Side-chain replacements in a minibinder for a ThiamineS protein

The target is a ThiamineS protein from Actinomycetes, possibly a single domain of it. The site of interest spans several of its strands, the neighboring loops and part of a helix.

Target sequence: MASDPGENRSSATPVTVRFWAAARAAAGVTEAGVSAATVGEARAELVRRIPDLEPLLPLCSVLVDGVRADVDHPLTPGSVIEVLPPFAGG

Starting binder, 94 residues: GVDRVPIILEVDDDDNLNLGAFFYDKDGEVLYMSTITIPLDSDPEEVKKKVNEFLAKIKELDDDKSDIEIDAEVVDDDDENVELAISLIKKFVQ

Computed backbone of the complex, before any changes:
């Protein structure tokens, strides 16, 4: 089967992305649903949907189900990705 | 080891009070988090109980007395439960 890599996106898992603080303000929503196989794919989809996130997301910390995750981190159905902007003193 | 624990308090569009504690190391890398969600229309006694449980968990996890701080996102409406939660967090970090 000569399936392209893009077909894996259509078989990706539905997850929830929750935004905190300045990331929430930039996203304009508290949560967004995405279908993705990894954190990196979820980030790319978020930037496509919400362009204002592009300059901020590379600076953000990302956790999956409460634990720090990098771009290669795989996602499972029902995963929650938490997006936290750079530490801001308050 | 944990160096800083910013606490974020926000009210979402579904009228939930979301509290998040994010545990960072000295290099600025987040390690893990703890969160709680409390419906804004909860009884104040339930809010107090849940906020105190959230804060107790932070104290249990933070044995180095990291810098704990508040970074509230939306608190300009004088909601009684928001003010209560902020008051409890401020007392905890003093």
């Amino acid at each position: 089967m000569a399936s392209d890599p893009g077909e894996n996106r259509s078989s990706a898992t539905p997850v929830t992305v929750r935004f905190w603080a300045a990331a929430r303000a930039a996203a304009g929503v508290t949560e967004a649903g995405v279908s993705a196989a990894t954190v990196g794919e979820a980030r790319a989809e978020l930037v496509r949907r919400i362009p204002d996130l592009e300059p901020l997301l590379p600076l953000c910390s990302v956790l999956v189900d409460g634990v720090r995750a990098d771009v290669d981190h795989p996602l499972t159905p029902g995963s929650v990705i938490e997006v936290l902007p750079p530490f801001a003193g308050g | 080891g944990v160096d800083r624990v910013p606490i974020i308090l926000e009210v979402d569009d579904d009228d939930n009070l979301n509290l998040g504690a994010f545990f960072y190391d000295k290099d600025g890398e987040v390690l893990y988090m703890s969160t709680i969600t409390i419906p804004l229309d909860s009884d104040p006694e339930e809010v107090k109980k849940k906020v105190n449980e959230f804060l107790a968990k932070i104290k249990e996890l933070d044995d180095d007395k990291s810098d704990i701080e508040i970074d509230a996102e939306v608190v300009d409406d004088d909601d009684e439960n928001v003010e209560l939660a902020i008051s409890l967090i401020k007392k905890f970090v003093q």

Every complex described here is modeled, and every outcome is a prediction, not a measurement.

At the start, the binder's first three strands gather around the target's Trp20, and the third also pairs its backbone with the target's Gly66 and Arg68. Each design makes two replacements in the template, the best binder so far, and is compared with it.

The first design combines L19M and G20A, and the predicted effect on affinity is detrimental. On strand 2, Met19 grazes the target's Trp20 just as leucine does, while Ala20 adds a methyl group against the ring. The binder's Thr35 loses its own contact with that ring, so the methyl may disturb the surrounding fit.

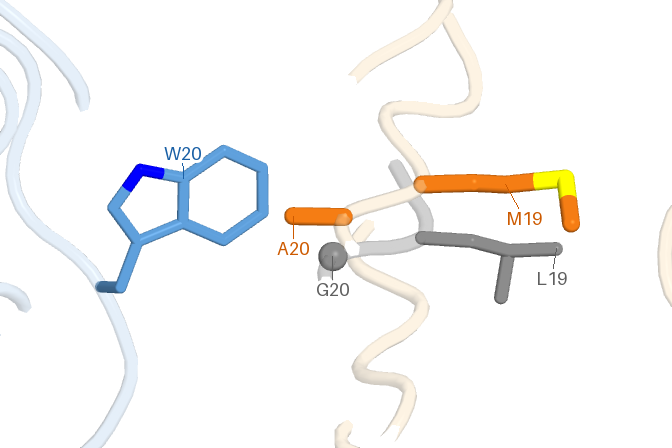
G20A and L19M beside the target's Trp20, with old side chains in gray, new ones in orange and target residues in blue. Throughout, dashed lines are the polar contacts of just the one model drawn; only those that persist from model to model count as bonds in the text.

Under E10Q and D71F, predicted affinity goes up. Glu10, on strand 1, hydrogen-bonds to the backbone of the target's Ala21. Glutamine, whose amide can both donate and accept, adds a bond to the target's Phe19 backbone and rests against its Trp20 and Arg24. On strand 4, Phe71 meets the target's Phe87, where aspartate has no lasting contact. Either could help, and both enter the template.

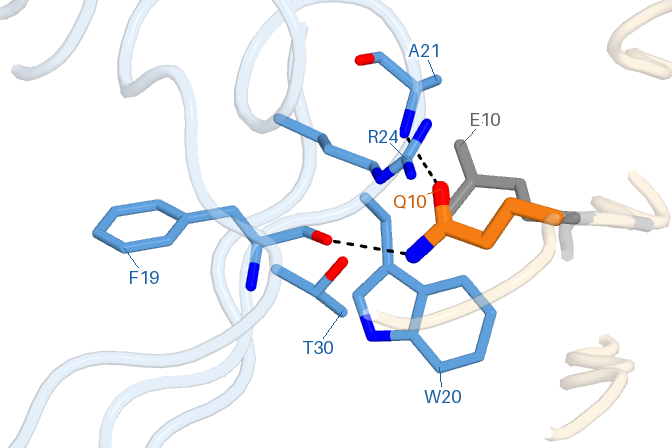
E10Q with the target's Phe19, Trp20, Ala21, Arg24 and Thr30.

With V11D and V30W, the modeled interaction is undermined. Asp11, on strand 1, keeps valine's backbone bond to the target's Arg24 and adds a salt bridge. However, loop residue Val30 nestles against the target's Ser61, Leu63 and Arg68, and tryptophan, perhaps too bulky, loses all three. The binder's Asp12 also comes near the like-charged target residue Glu31.

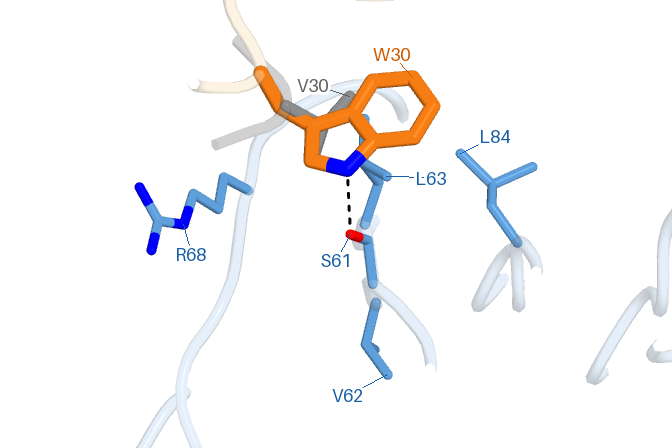
V30W with the target's Ser61, Leu63 and Arg68.

After Q10W and D13V, the binder is predicted to bind far more loosely. Modeling yields no reliable complex, so the new contacts are unknown. Neither new side chain can be expected to reproduce the old hydrogen bonds, from Gln10 to the target backbone and from loop residue Asp13 to the target's Thr30.

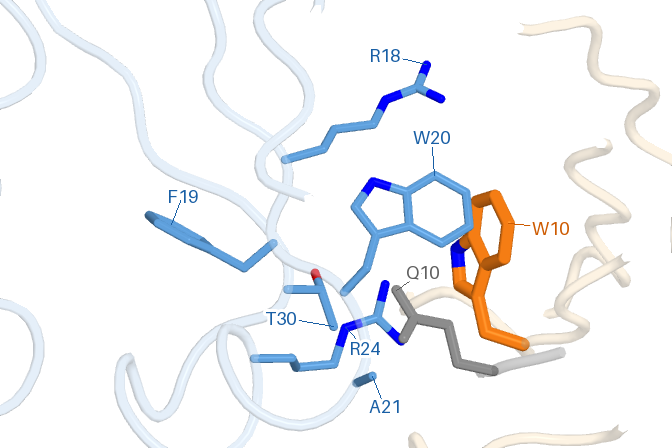
Q10W with the target's Phe19, Trp20, Ala21 and Arg24.

Carrying Q10E and E73V, the binder is predicted to underperform the template. Glutamate at position 10 forms a salt bridge with the target's Arg24 but gives up the Phe19 backbone bond and Trp20 packing. On strand 4, Val73 loses glutamate's contact with the target's Phe87. The bridge apparently cannot offset these losses.

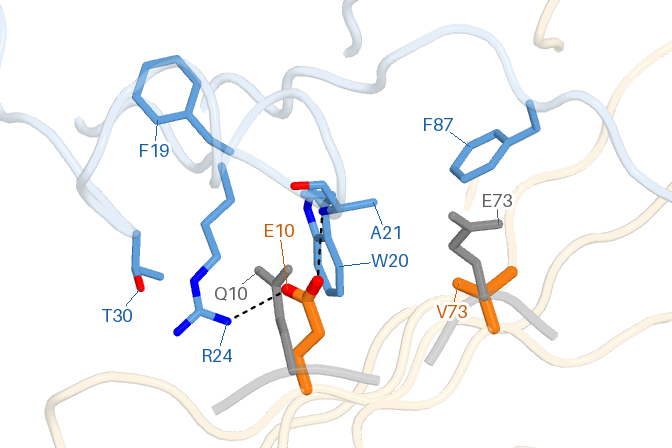
Q10E and E73V with the target's Phe19, Ala21, Arg24 and Phe87.

Relative to the template, the design with P6F and T35S is predicted to bind better. On strand 1, Phe6 offers the target's Phe87 a broader, aromatic surface than proline. On strand 3, Ser35 keeps threonine's contact with the target's Trp20 and adds a hydrogen bond to its Arg18. The binder's Tyr24 and Met33 also gain packing. Both replacements are carried forward, their separate shares unknown.

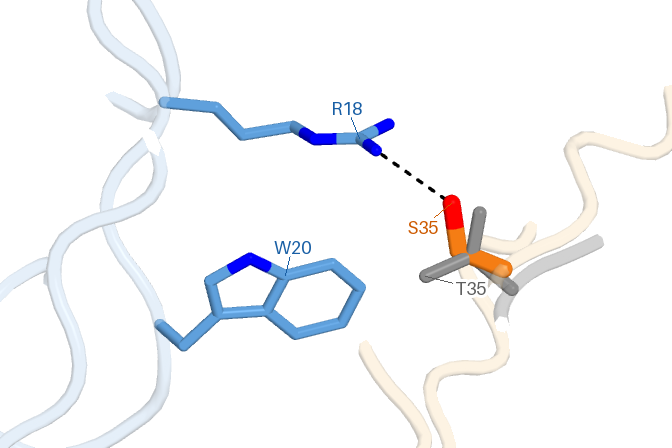
T35S with the target's Arg18 and Trp20.

For I8Y and D13E, the predicted effect on affinity is strongly detrimental. On strand 1, Tyr8 extends isoleucine's contact with the target's Trp20 to Ala21 and Leu84. Glu13, one carbon longer than aspartate, loses a salt bridge to the target's Arg24 and one bond to its Thr30. The binder's Gln10 and Leu31 each lose a hydrogen bond too, suggesting that the larger residues shift the whole interface.

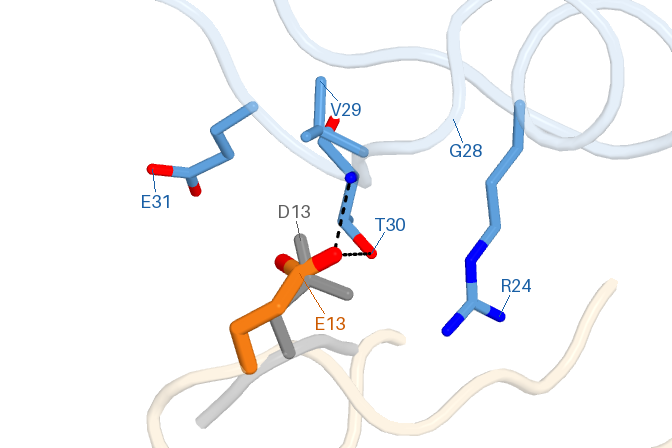
D13E with the target's Arg24, Val29 and Thr30.

Under Y24V and V30K, computed affinity goes down. Tyr24, on strand 2, lies against the target's Leu84 and Phe87, and the short valine reaches neither. Lys30 hydrogen-bonds to the target's Ser61 and touches its Phe87, but leaves Leu63 and Arg68. Lost nonpolar packing is a plausible cause.

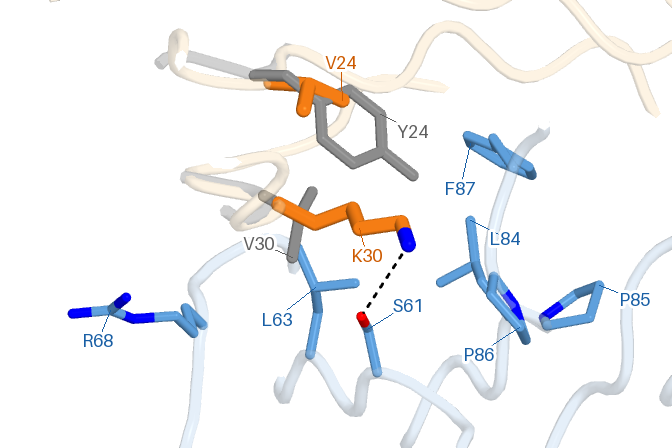
V30K and Y24V with the target's Ser61, Leu63, Arg68, Leu84 and Phe87.

With I8F and L31I, the predicted interaction is weakened. Like tyrosine, Phe8 reaches the target's Ala21 and Leu84 as well as Trp20, and Ile31 preserves strand 3's backbone pairing with the target's Arg68. The contacts do not explain the decline, although both designs with a ring at position 8 fare worse.

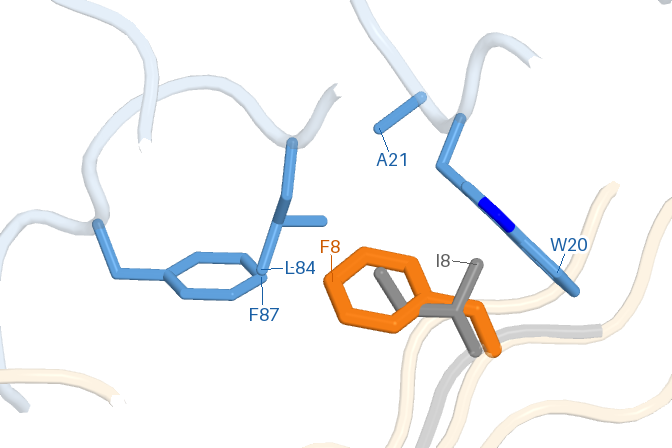
I8F with the target's Trp20, Ala21 and Leu84.

After Q10F and V75D, the binder is expected to bind more loosely. Loop residue 75 goes from brushing the target's Arg24 to forming a salt bridge with it. Phe10 lies against the target's Trp20, Arg24 and Thr30, but its ring cannot make glutamine's two bonds to the backbone. The binder's Val11 and Asp13 also lose hydrogen bonds, which suggests that Gln10 steadies this whole edge.

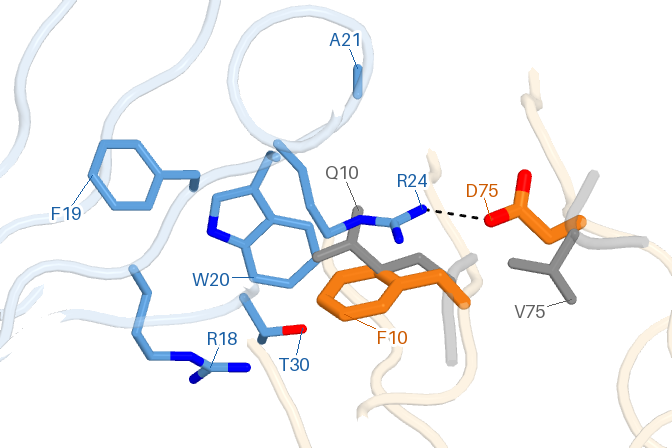
Q10F and V75D with the target's Phe19, Trp20, Ala21, Arg24 and Thr30.

The binder carrying Q10A and N18Y is predicted to fall far short of the template. No dependable complex emerges. Alanine removes the amide at position 10, while tyrosine puts a large ring on strand 2 where Asn18 touches the target's Trp20. Either could be responsible.

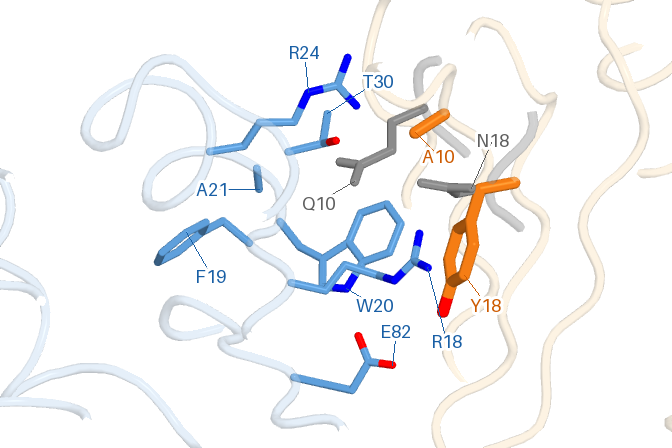
Q10A and N18Y with the target's Phe19, Trp20 and Ala21.

Compared with the template, the design with R4T and F22N is predicted to bind worse. On strand 1, Thr4 makes fuller contact with the target's Phe87 than arginine does. Phe22, on strand 2, spans the target's Trp20, Leu63 and Leu84, whereas the small, polar asparagine keeps only Leu84. The binder's Leu31 also loses its backbone pairing, so the ring may help seat the neighboring strand.

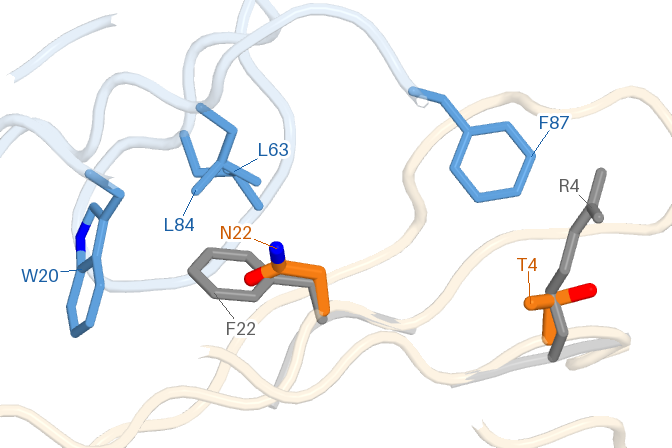
F22N and R4T with the target's Trp20, Leu63, Leu84 and Phe87.

For G20A and F22Y, the expected effect on affinity is severely detrimental. Ala20 again presses on the target's Trp20. Tyr22 hydrogen-bonds to that tryptophan but loses the target's Leu63, and the binder's Gln10 and Leu31 each lose a bond. The added methyl and hydroxyl may leave too little room around the ring.

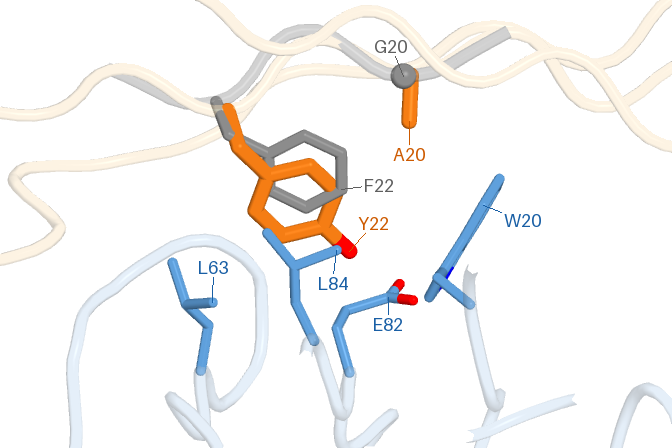
F22Y and G20A with the target's Trp20, Leu63 and Leu84.

Under N18L and L31Y, predicted affinity holds steady, and the template is unchanged. Leu18 keeps asparagine's contact with the target's Trp20 and adds its Arg18. Tyr31 retains the pairing with the target's Arg68, which needs only backbone atoms. The binder's Val30 trades some contacts for others, so gains and losses may cancel.

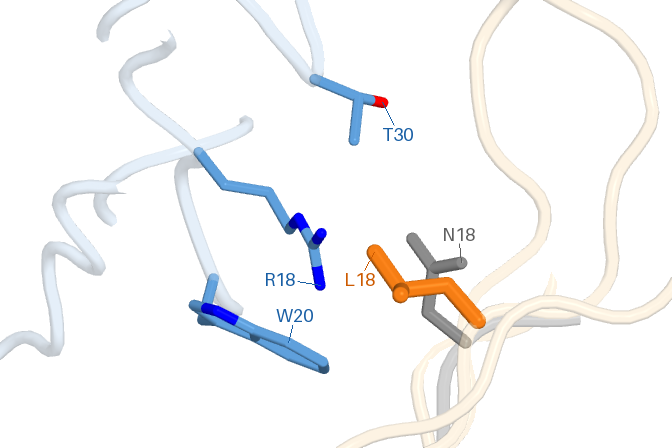
N18L with the target's Arg18 and Trp20.

With F6R and V75D, the modeled interaction is reinforced. Arginine's long chain keeps phenylalanine's contact with the target's Phe87 and reaches its Leu84, and the residue also hydrogen-bonds to the target's Pro85 backbone. Asp75 again bridges to the target's Arg24, now with Gln10 intact, hinting that Q10F was the liability in the earlier pairing. Both replacements join the template.

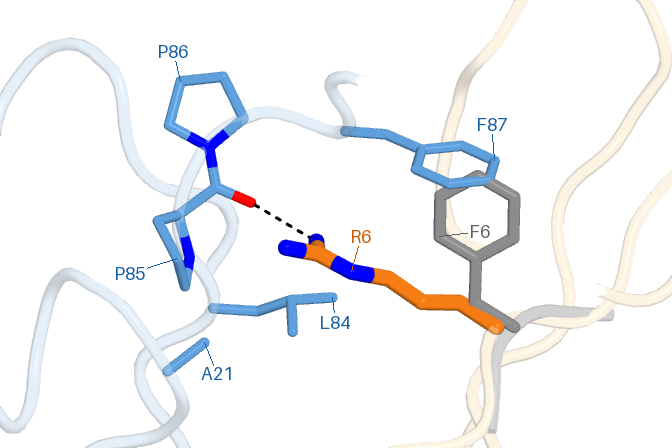
F6R with the target's Leu84, Pro85 and Phe87.

After Q10I and G20F, the binder is expected to bind much more loosely, and the model cannot place it reliably. Isoleucine has no polar group for the target's Phe19 and Ala21 backbone, and phenylalanine adds considerable bulk where glycine only skims the target's Trp20. Either could spoil the fit.

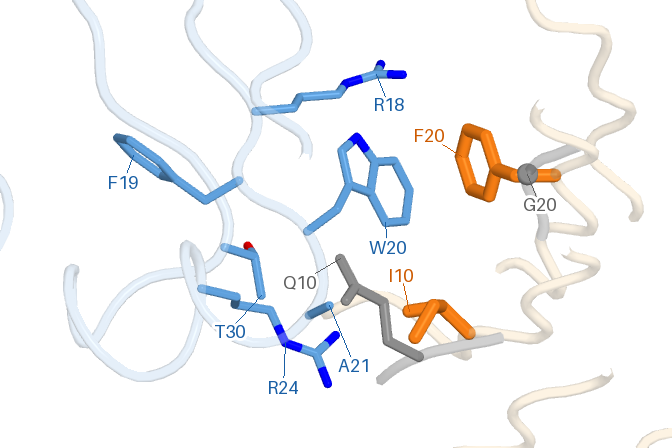
Q10I and G20F with the target's Phe19, Trp20 and Ala21.

The best design overall differs from the start by P6R, E10Q, T35S, D71F and V75D. It is predicted to bind far better, through a confidently modeled interface.

Final binder: GVDRVRIILQVDDDDNLNLGAFFYDKDGEVLYMSSITIPLDSDPEEVKKKVNEFLAKIKELDDDKSDIEIFAEVDDDDDENVELAISLIKKFVQ

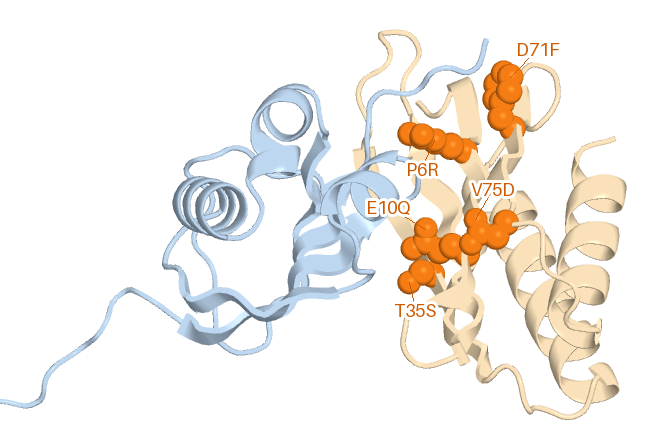
The final complex, with the target in pale blue, the binder in pale orange and side chains that differ from the start as orange spheres.

Since all replacements come in pairs, preferences at single positions are inferences. The predictions favor a snug fit around the target's Trp20, supplied by the binder's Ile8, Phe22 and Met33, with room left at Gly20 and asparagine or leucine at position 18. Compact Val30 covers the target's Leu63, and binder residues 31 and 33 pair their backbones with the target's Arg68 and Gly66. Near the target's Phe87, the favored binder residues are aromatic Tyr24 and Phe71, along with Arg6, which both packs and hydrogen-bonds.

Among polar contacts, the predictions favor a neutral amide at binder position 10 for the target's Phe19 and Ala21 backbone, a short Asp13 for its Thr30, a small hydroxyl at position 35 for its Arg18, and an acid at position 75 for its Arg24. They argue against replacing the binder's Gln10, enlarging Gly20, putting rings at position 8, making position 22 polar, or accepting a new salt bridge at the cost of existing hydrogen bonds and packing.